# A minibinder against a Solirubrobacter anti-anti-sigma factor

The target is an anti-anti-sigma factor from Solirubrobacter, or possibly one domain of it. Its site combines helices with loops bearing both charged and hydrophobic side chains.

Target sequence: MSSAPEAASYRAPRFEVKVEDEDGAVLLRLHGELDLVSEPVLAVELAKAQGRPLRIDLSELGFMDSTGLRALLTAMREQTDLKLRGPLRPSVQRLLELTQTNTILPFE

Starting minibinder, 73 residues: MTLKEIIKKYRKRQGDGPPDPFLLVYDAAHFVKRNGIKVTEDEFYDEMSKYLNGFSDEVKERVKESIKELLNQ

Folding the sequences together gives this model.
Amino acid sequence: MSSAPEAASYRAPRFEVKVEDEDGAVLLRLHGELDLVSEPVLAVELAKAQGRPLRIDLSELGFMDSTGLRALLTAMREQTDLKLRGPLRPSVQRLLELTQTNTILPFE
Amino acid sequence: MTLKEIIKKYRKRQGDGPPDPFLLVYDAAHFVKRNGIKVTEDEFYDEMSKYLNGFSDEVKERVKESIKELLNQ
Repeated sequence: MSSAPEAASYRAPRFEVKVEDEDGAVLLRLHGELDLVSEPVLAVELAKAQGRPLRIDLSELGFMDSTGLRALLTAMREQTDLKLRGPLRPSVQRLLELTQTNTILPFE
Repeated sequence: MTLKEIIKKYRKRQGDGPPDPFLLVYDAAHFVKRNGIKVTEDEFYDEMSKYLNGFSDEVKERVKESIKELLNQ
């Protein structure tokens, strides 16, 4: 059993990208919080995925700021056949509504 | 990172055009809360006000309300 001091110092990774091969496409499953600090972790995986059809699953993403949104909009323009997957957590949905980008991003 | 640095970084990522103050508040408020950076509403607005030149009093009041809402969630 973790003590209170150990539990207070222990954290799961703040942001994680799980990479899968899905029938010739790259599937990126995003977990945690995508923001100014964590966005470079996604950028690394986006760079590796260039040239292949790309799917990004946002269903386990707990939070995203405009840095993350910009990365998705850039991926839409620069990646091969990008599709996004929901359902979106409420905070992520709110950002897309605030910016009116829910109508232009390629959700499947 | 300080509130000033956080707002400046998010503002820079908005590009060279006029600021989008509601998105700037959204980004910075969530960042400070999720990273445990303690700021008061007044401190937050003082930094934001540097980016509100040219905006109406109505916009400035709505910015204050957004700060209050986001910091107290």

Every structure here is predicted, and every outcome is computed from those models rather than measured.

Initially, binder helix 1 lays K9, Y10 and R13 against target L36. Helix 2 runs from the target's helical L95, L98 and T99, past S66 and F63, to its loop residues E33 and R14. Each variant is made from, and compared with, the best design so far, the incumbent. Substitutions always refer to the binder.

## The central surface around target D65 and F63

The first variant combines Y10->V, D27->Y and R34->W, and is strongly disfavored by the calculation. In the starting binder, Y10 hydrogen-bonds to target D65, D27 to target S66, and R34 forms a salt bridge with target E33. The variant cannot be placed reliably, perhaps because three polar contacts are disturbed at once.

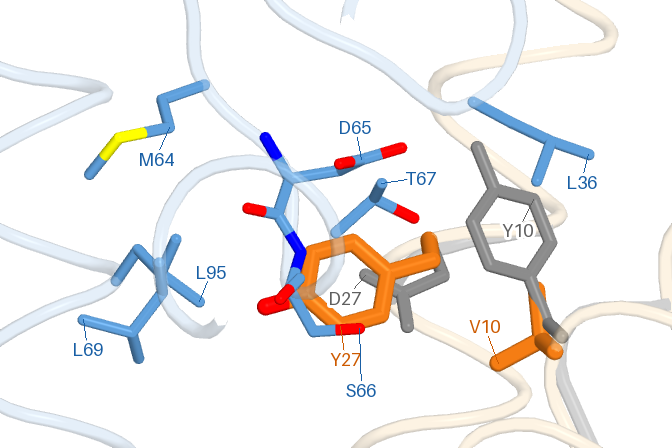
D27->Y and Y10->V overlaid on the earlier pose, with old side chains gray, new ones orange, and target residues including L36, D65 and S66 blue. Each close-up shows one of several predicted models, with close polar atoms joined by dashes; the text follows the consensus of the predictions, so the two can differ.

R13->Q is favored by the calculation. The arginine lay against target L36; glutamine instead hydrogen-bonds to target S66 and T67 and rests against T67 and R70, keeping the backbone bond to R70. A neutral amide plausibly suits these hydroxyls and avoids a positive charge near R70. This becomes the incumbent.

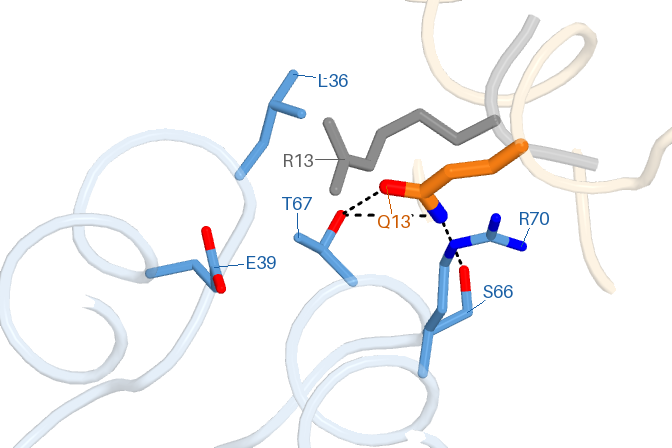
R13->Q beside target L36, S66, T67 and R70.

Together, Y26->W, F31->Y and F55->Y are favored. Tryptophan keeps the tyrosine's contacts with target F63, L95 and L98, extends to S91 and R94, and hydrogen-bonds to the M64 backbone. Binder Y31 touches target L36 but, in this model, no longer V37, while binder position 55 makes no lasting contact. The broader indole is the likeliest contributor, though it is not tested alone. All three substitutions carry forward.

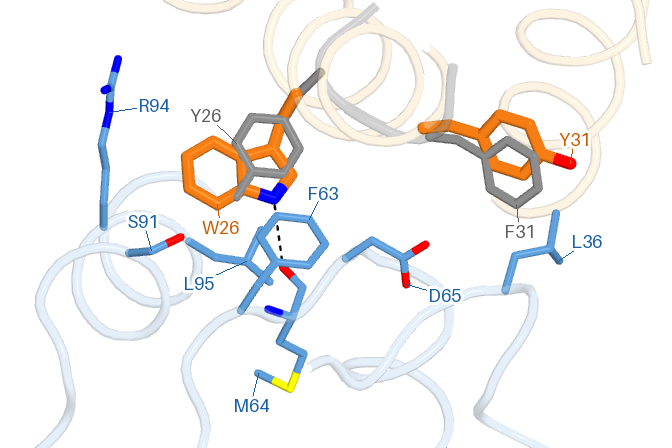
Y26->W and F31->Y with target L36, F63, M64, R94 and L95.

The calculation strongly disfavors F22->D, D27->A and Q73->K, and finds no dependable pose. Binder F22 and Q73 only grazed target L98 and R94, respectively, whereas D27 bonded to both the backbone and side chain of target S66. Alanine cannot replace those bonds, although a new charge near target L98 could also hurt.

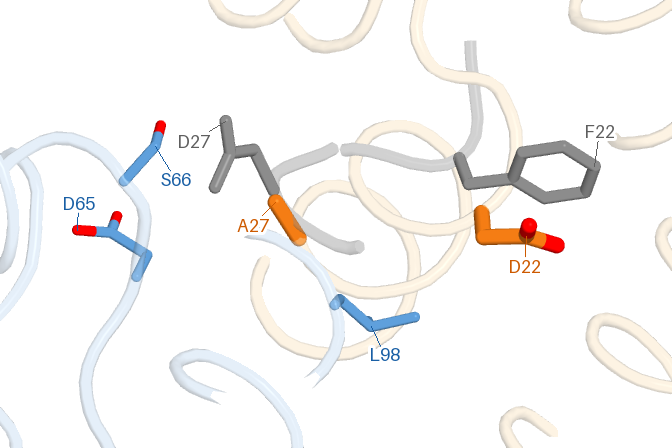
D27->A and F22->D near target D65, S66 and L98.

A variant with K12->S, H30->G and V59->I is favored and becomes the incumbent. Binder positions 12 and 59 have no persistent target contact, and glycine only brushes target F63, where histidine had packed. Binder Q13 also loses its bond to target S66 and its packing against T67. These contacts do not explain the gain.

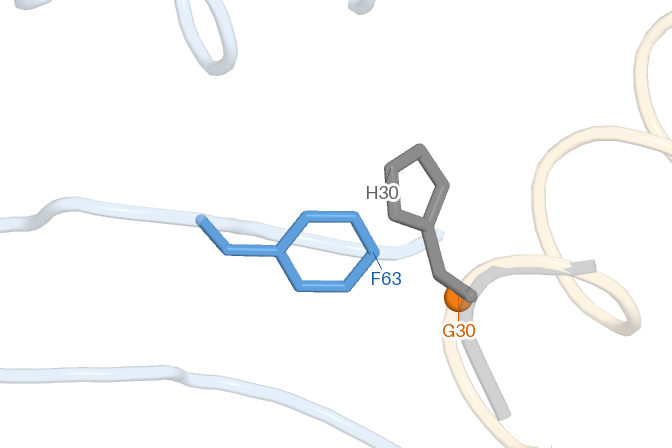
H30->G beside target F63.

G30->E alone is strongly disfavored. Glutamate lies against target F63, while binder W26 loses its contacts with target F63 and S91 and its bond to the M64 backbone. Binder positions 26 and 30 are a helical turn apart, so glutamate may unseat the indole. Histidine coexisted with those W26 contacts, which suggests a problem of charge or shape more than size.

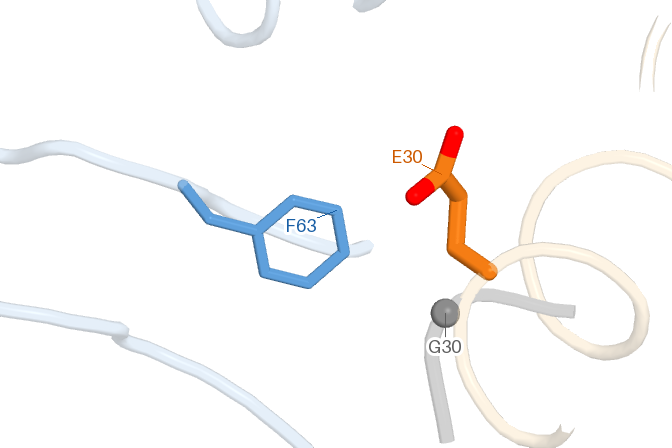
G30->E beside target F63.

W26->Y, D27->P and E69->D are strongly disfavored as a set, leaving no trustworthy pose. They alter the indole against target F63, the hydrogen bonds to target S66, and a salt bridge that the incumbent's E69, on helix 4, makes with target R94. Proline lacks a backbone NH and may also distort helix 2.

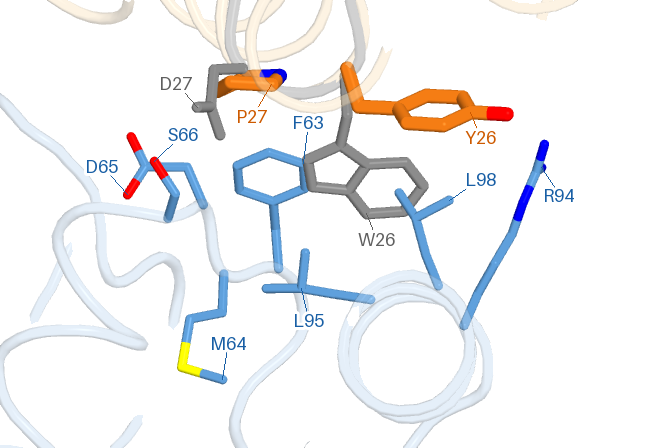
W26->Y and D27->P overlaid on the earlier pose, near target F63, M64, S66 and L95.

The combination of W26->Y, R34->N and S66->G is also strongly disfavored. Tyrosine stays well engaged, bonding to target M64 and S91, but the short N34 loses the salt bridge to target E33 and the contact with F63. Binder N35 also loses its bond to target R14. The binder's own position 66 makes no steady contact, though glycine there could loosen helix 4.

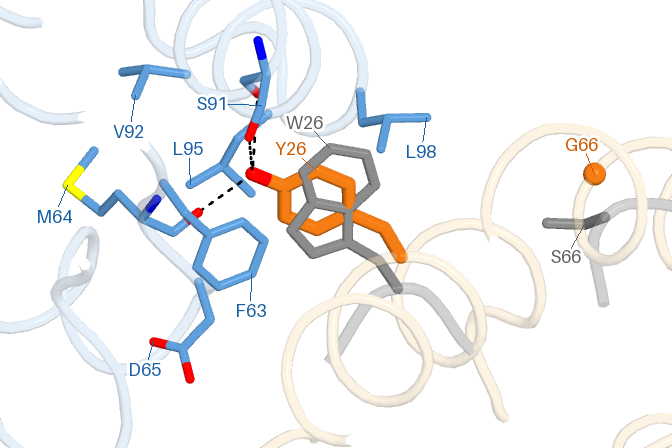
Binder W26->Y and S66->G, with target F63, M64, S91 and L95.

## The target's loops and its R94 flank

Y10->H is strongly disfavored by the calculation. Histidine still touches target L36 but loses both the packing and the hydrogen bond with target D65. Since nothing else is substituted, the natural inference is that this helix 1 position needs tyrosine's reach and hydroxyl to engage the carboxylate.

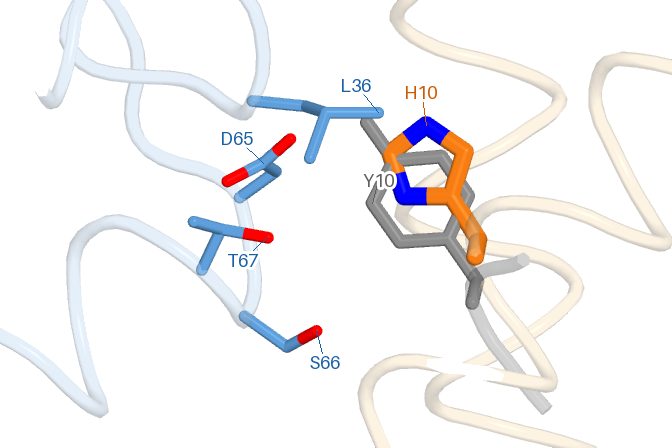
Y10->H near target L36, D65, S66 and T67.

R34->H is about neutral in the calculation, and the incumbent stays. Histidine keeps the packing against target E33 and F63 without the salt bridge to E33. Covering this patch may therefore matter more than pairing charges.

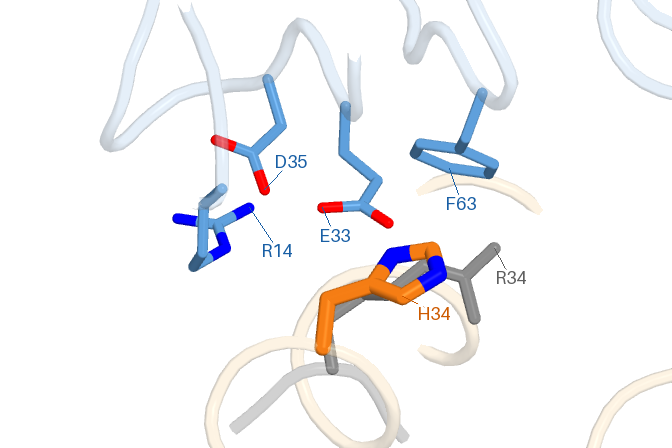
R34->H among target R14, E33, D35 and F63.

The calculation strongly disfavors Q13->R, W26->Y and N35->R. Binder R13 keeps its hydrogen bonds but brings a positive charge close to target R70. Binder R35 gains a salt bridge with target D35, yet trades its hydrogen bond to target R14 for a like-charge contact. Tyrosine loses the indole's packing against target S91 and R94. Repulsion and reduced coverage may both contribute.

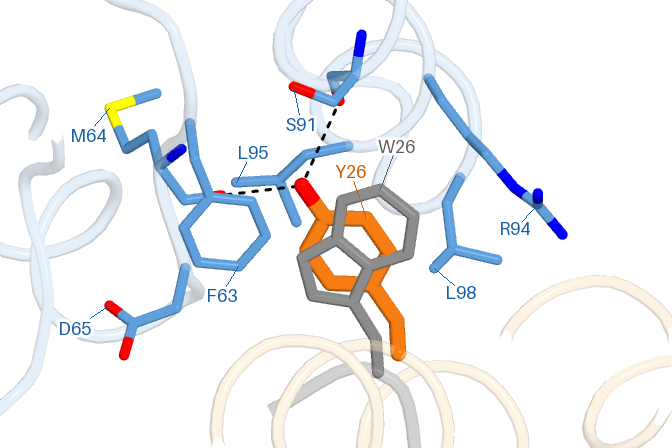
W26->Y among target F63, M64, S91, R94 and L95.

E69->D is neither favored nor disfavored to any clear degree, so glutamate is retained. Aspartate preserves the salt bridge with target R94, suggesting that the flexible arginine accommodates either length of acid.

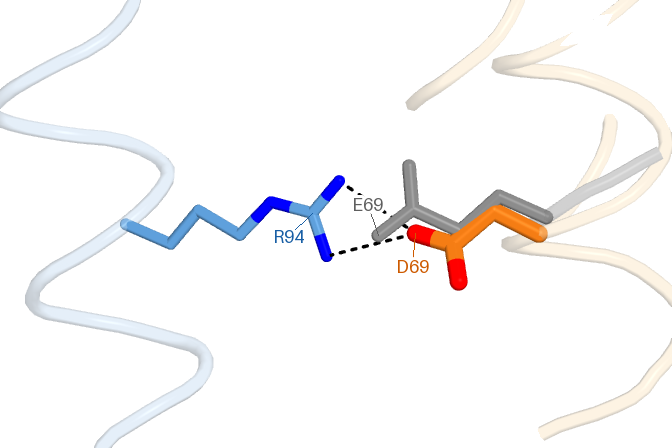
E69->D beside target R94.

With R34->K, E69->N and Q73->I, the design is strongly disfavored. Lysine keeps the packing and pairs with both target E33 and D35, but binder N35 loses its bond to target R14, and binder positions 69 and 73 let go of target R94. The added salt bridge apparently cannot offset the other changes.

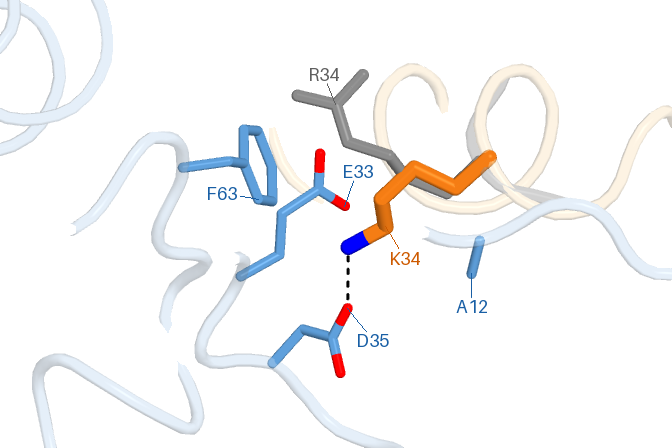
R34->K near target E33, D35 and F63, with the old binder overlaid on the new pose.

## Binder helices 1 and 2 across the site

Q13->R, A29->P and E69->K are strongly disfavored together. No reliable pose emerges, so any explanation rests on the incumbent. There Q13 lies against target R70 and E69 pairs with target R94, so both new positive charges would face arginines. Binder A29 has no regular target contact, but proline could bend the helix carrying W26 and D27.

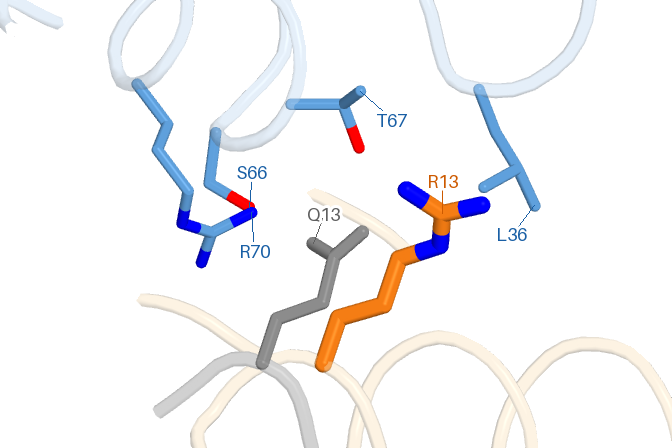
Q13->R near target L36, S66, T67 and R70.

The variant carrying F22->V, L23->F and R34->K is heavily disfavored, again without a credible placement. Binder L23 sat against target S66 and T99, where phenylalanine may be too bulky. Valine, a poorer helix former, replaces a ring that skimmed target L98. Lysine keeps the charge facing target E33, and its share of the loss cannot be separated.

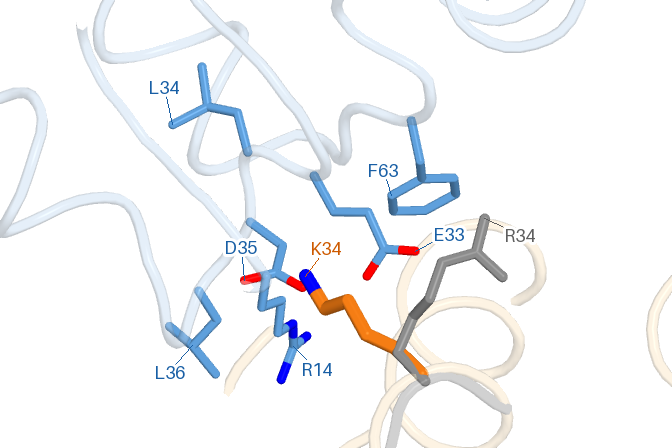
R34->K overlaid on the earlier pose, near target R14, E33, D35 and F63.

Q13->K, W26->Y and Y31->F are strongly disfavored by the calculation. Lysine touches target T67 but loses glutamine's hydrogen bonds to T67 and R70. Binder F31 loses the contacts that Y31 makes in this incumbent with target L36 and V37. Binder Y26 keeps most of the indole's partners, so the cost may lie largely at the other two positions.

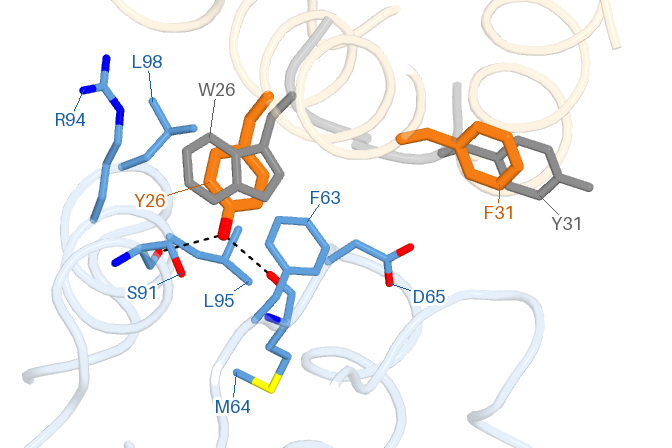
W26->Y and Y31->F, with target F63, M64, S91, R94 and L95.

The calculation strongly disfavors Q13->S, W26->F and N35->E. Serine keeps only the backbone bond to target R70, losing the bond to T67. Phenylalanine retains much of the packing but has no side-chain donor for the target M64 backbone. Binder E35 forms a salt bridge with target R14, which seemingly fails to compensate.

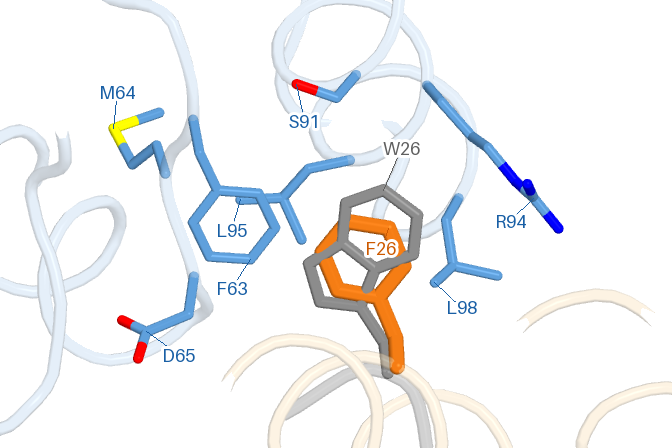
W26->F among target F63, M64, R94, L95 and L98.

D27->N, R34->E and Q73->Y are strongly disfavored in combination, and the binder's position becomes uncertain. Asparagine removes a like charge near target D65 but may accept the bonds from target S66 less well. Glutamate would face the acidic target E33, formerly a salt-bridge partner. Binder Q73 had only a glancing contact with target R94.

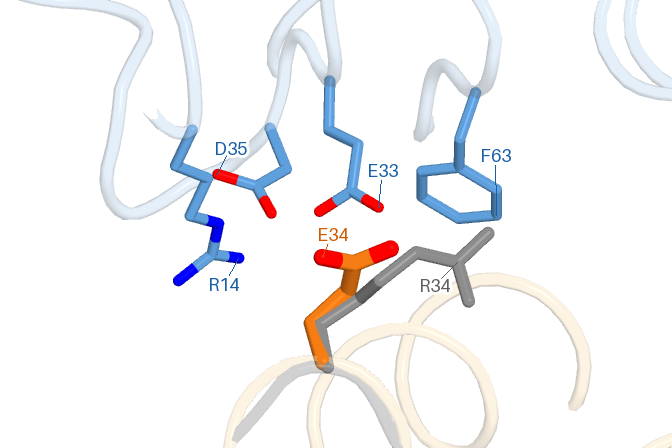
R34->E overlaid on the earlier pose, near target R14, E33, D35 and F63.

## The whole interface

The best design carries K12->S, R13->Q, Y26->W, H30->G, F31->Y, F55->Y and V59->I. It is strongly favored over the start by the calculation, and its interface is predicted with confidence.

Final sequence: MTLKEIIKKYRSQQGDGPPDPFLLVWDAAGYVKRNGIKVTEDEFYDEMSKYLNGYSDEIKERVKESIKELLNQ

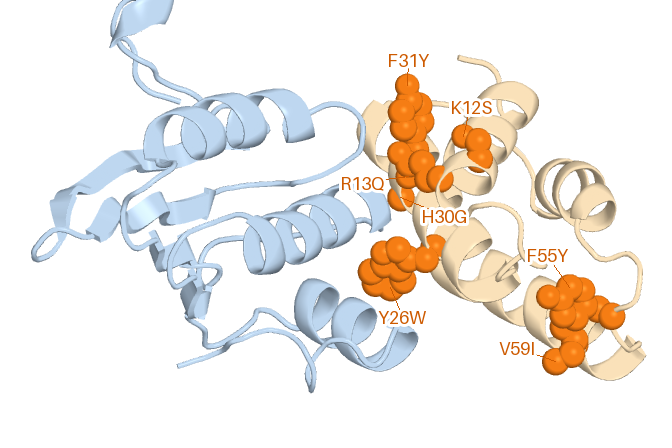
The final complex, with the target pale blue, the binder pale orange, and side chains that differ from the start as orange spheres.

On binder helix 1, the predictions favor tyrosine at 10, spanning target L36 and D65, and a neutral amide at 13, beside target T67 and R70. Both preferences rest on single substitutions.

On helix 2, they favor tryptophan at 26, covering target F63, L95 and L98 while bonding to the M64 backbone. Around it sit binder L23 and D27 at target S66, Y31 at target L36 and V37, and N35 at target R14. These preferences come from combined substitutions and are individually less certain. Binder position 34 accepts arginine or histidine against target E33 and F63, and position 69 accepts either acid opposite target R94.

The predictions argue against histidine at binder position 10 and glutamate at 30, where the best design has glycine. More tentatively, they disfavor proline in helix 2, replacing D27, and positive charges facing the target's arginines.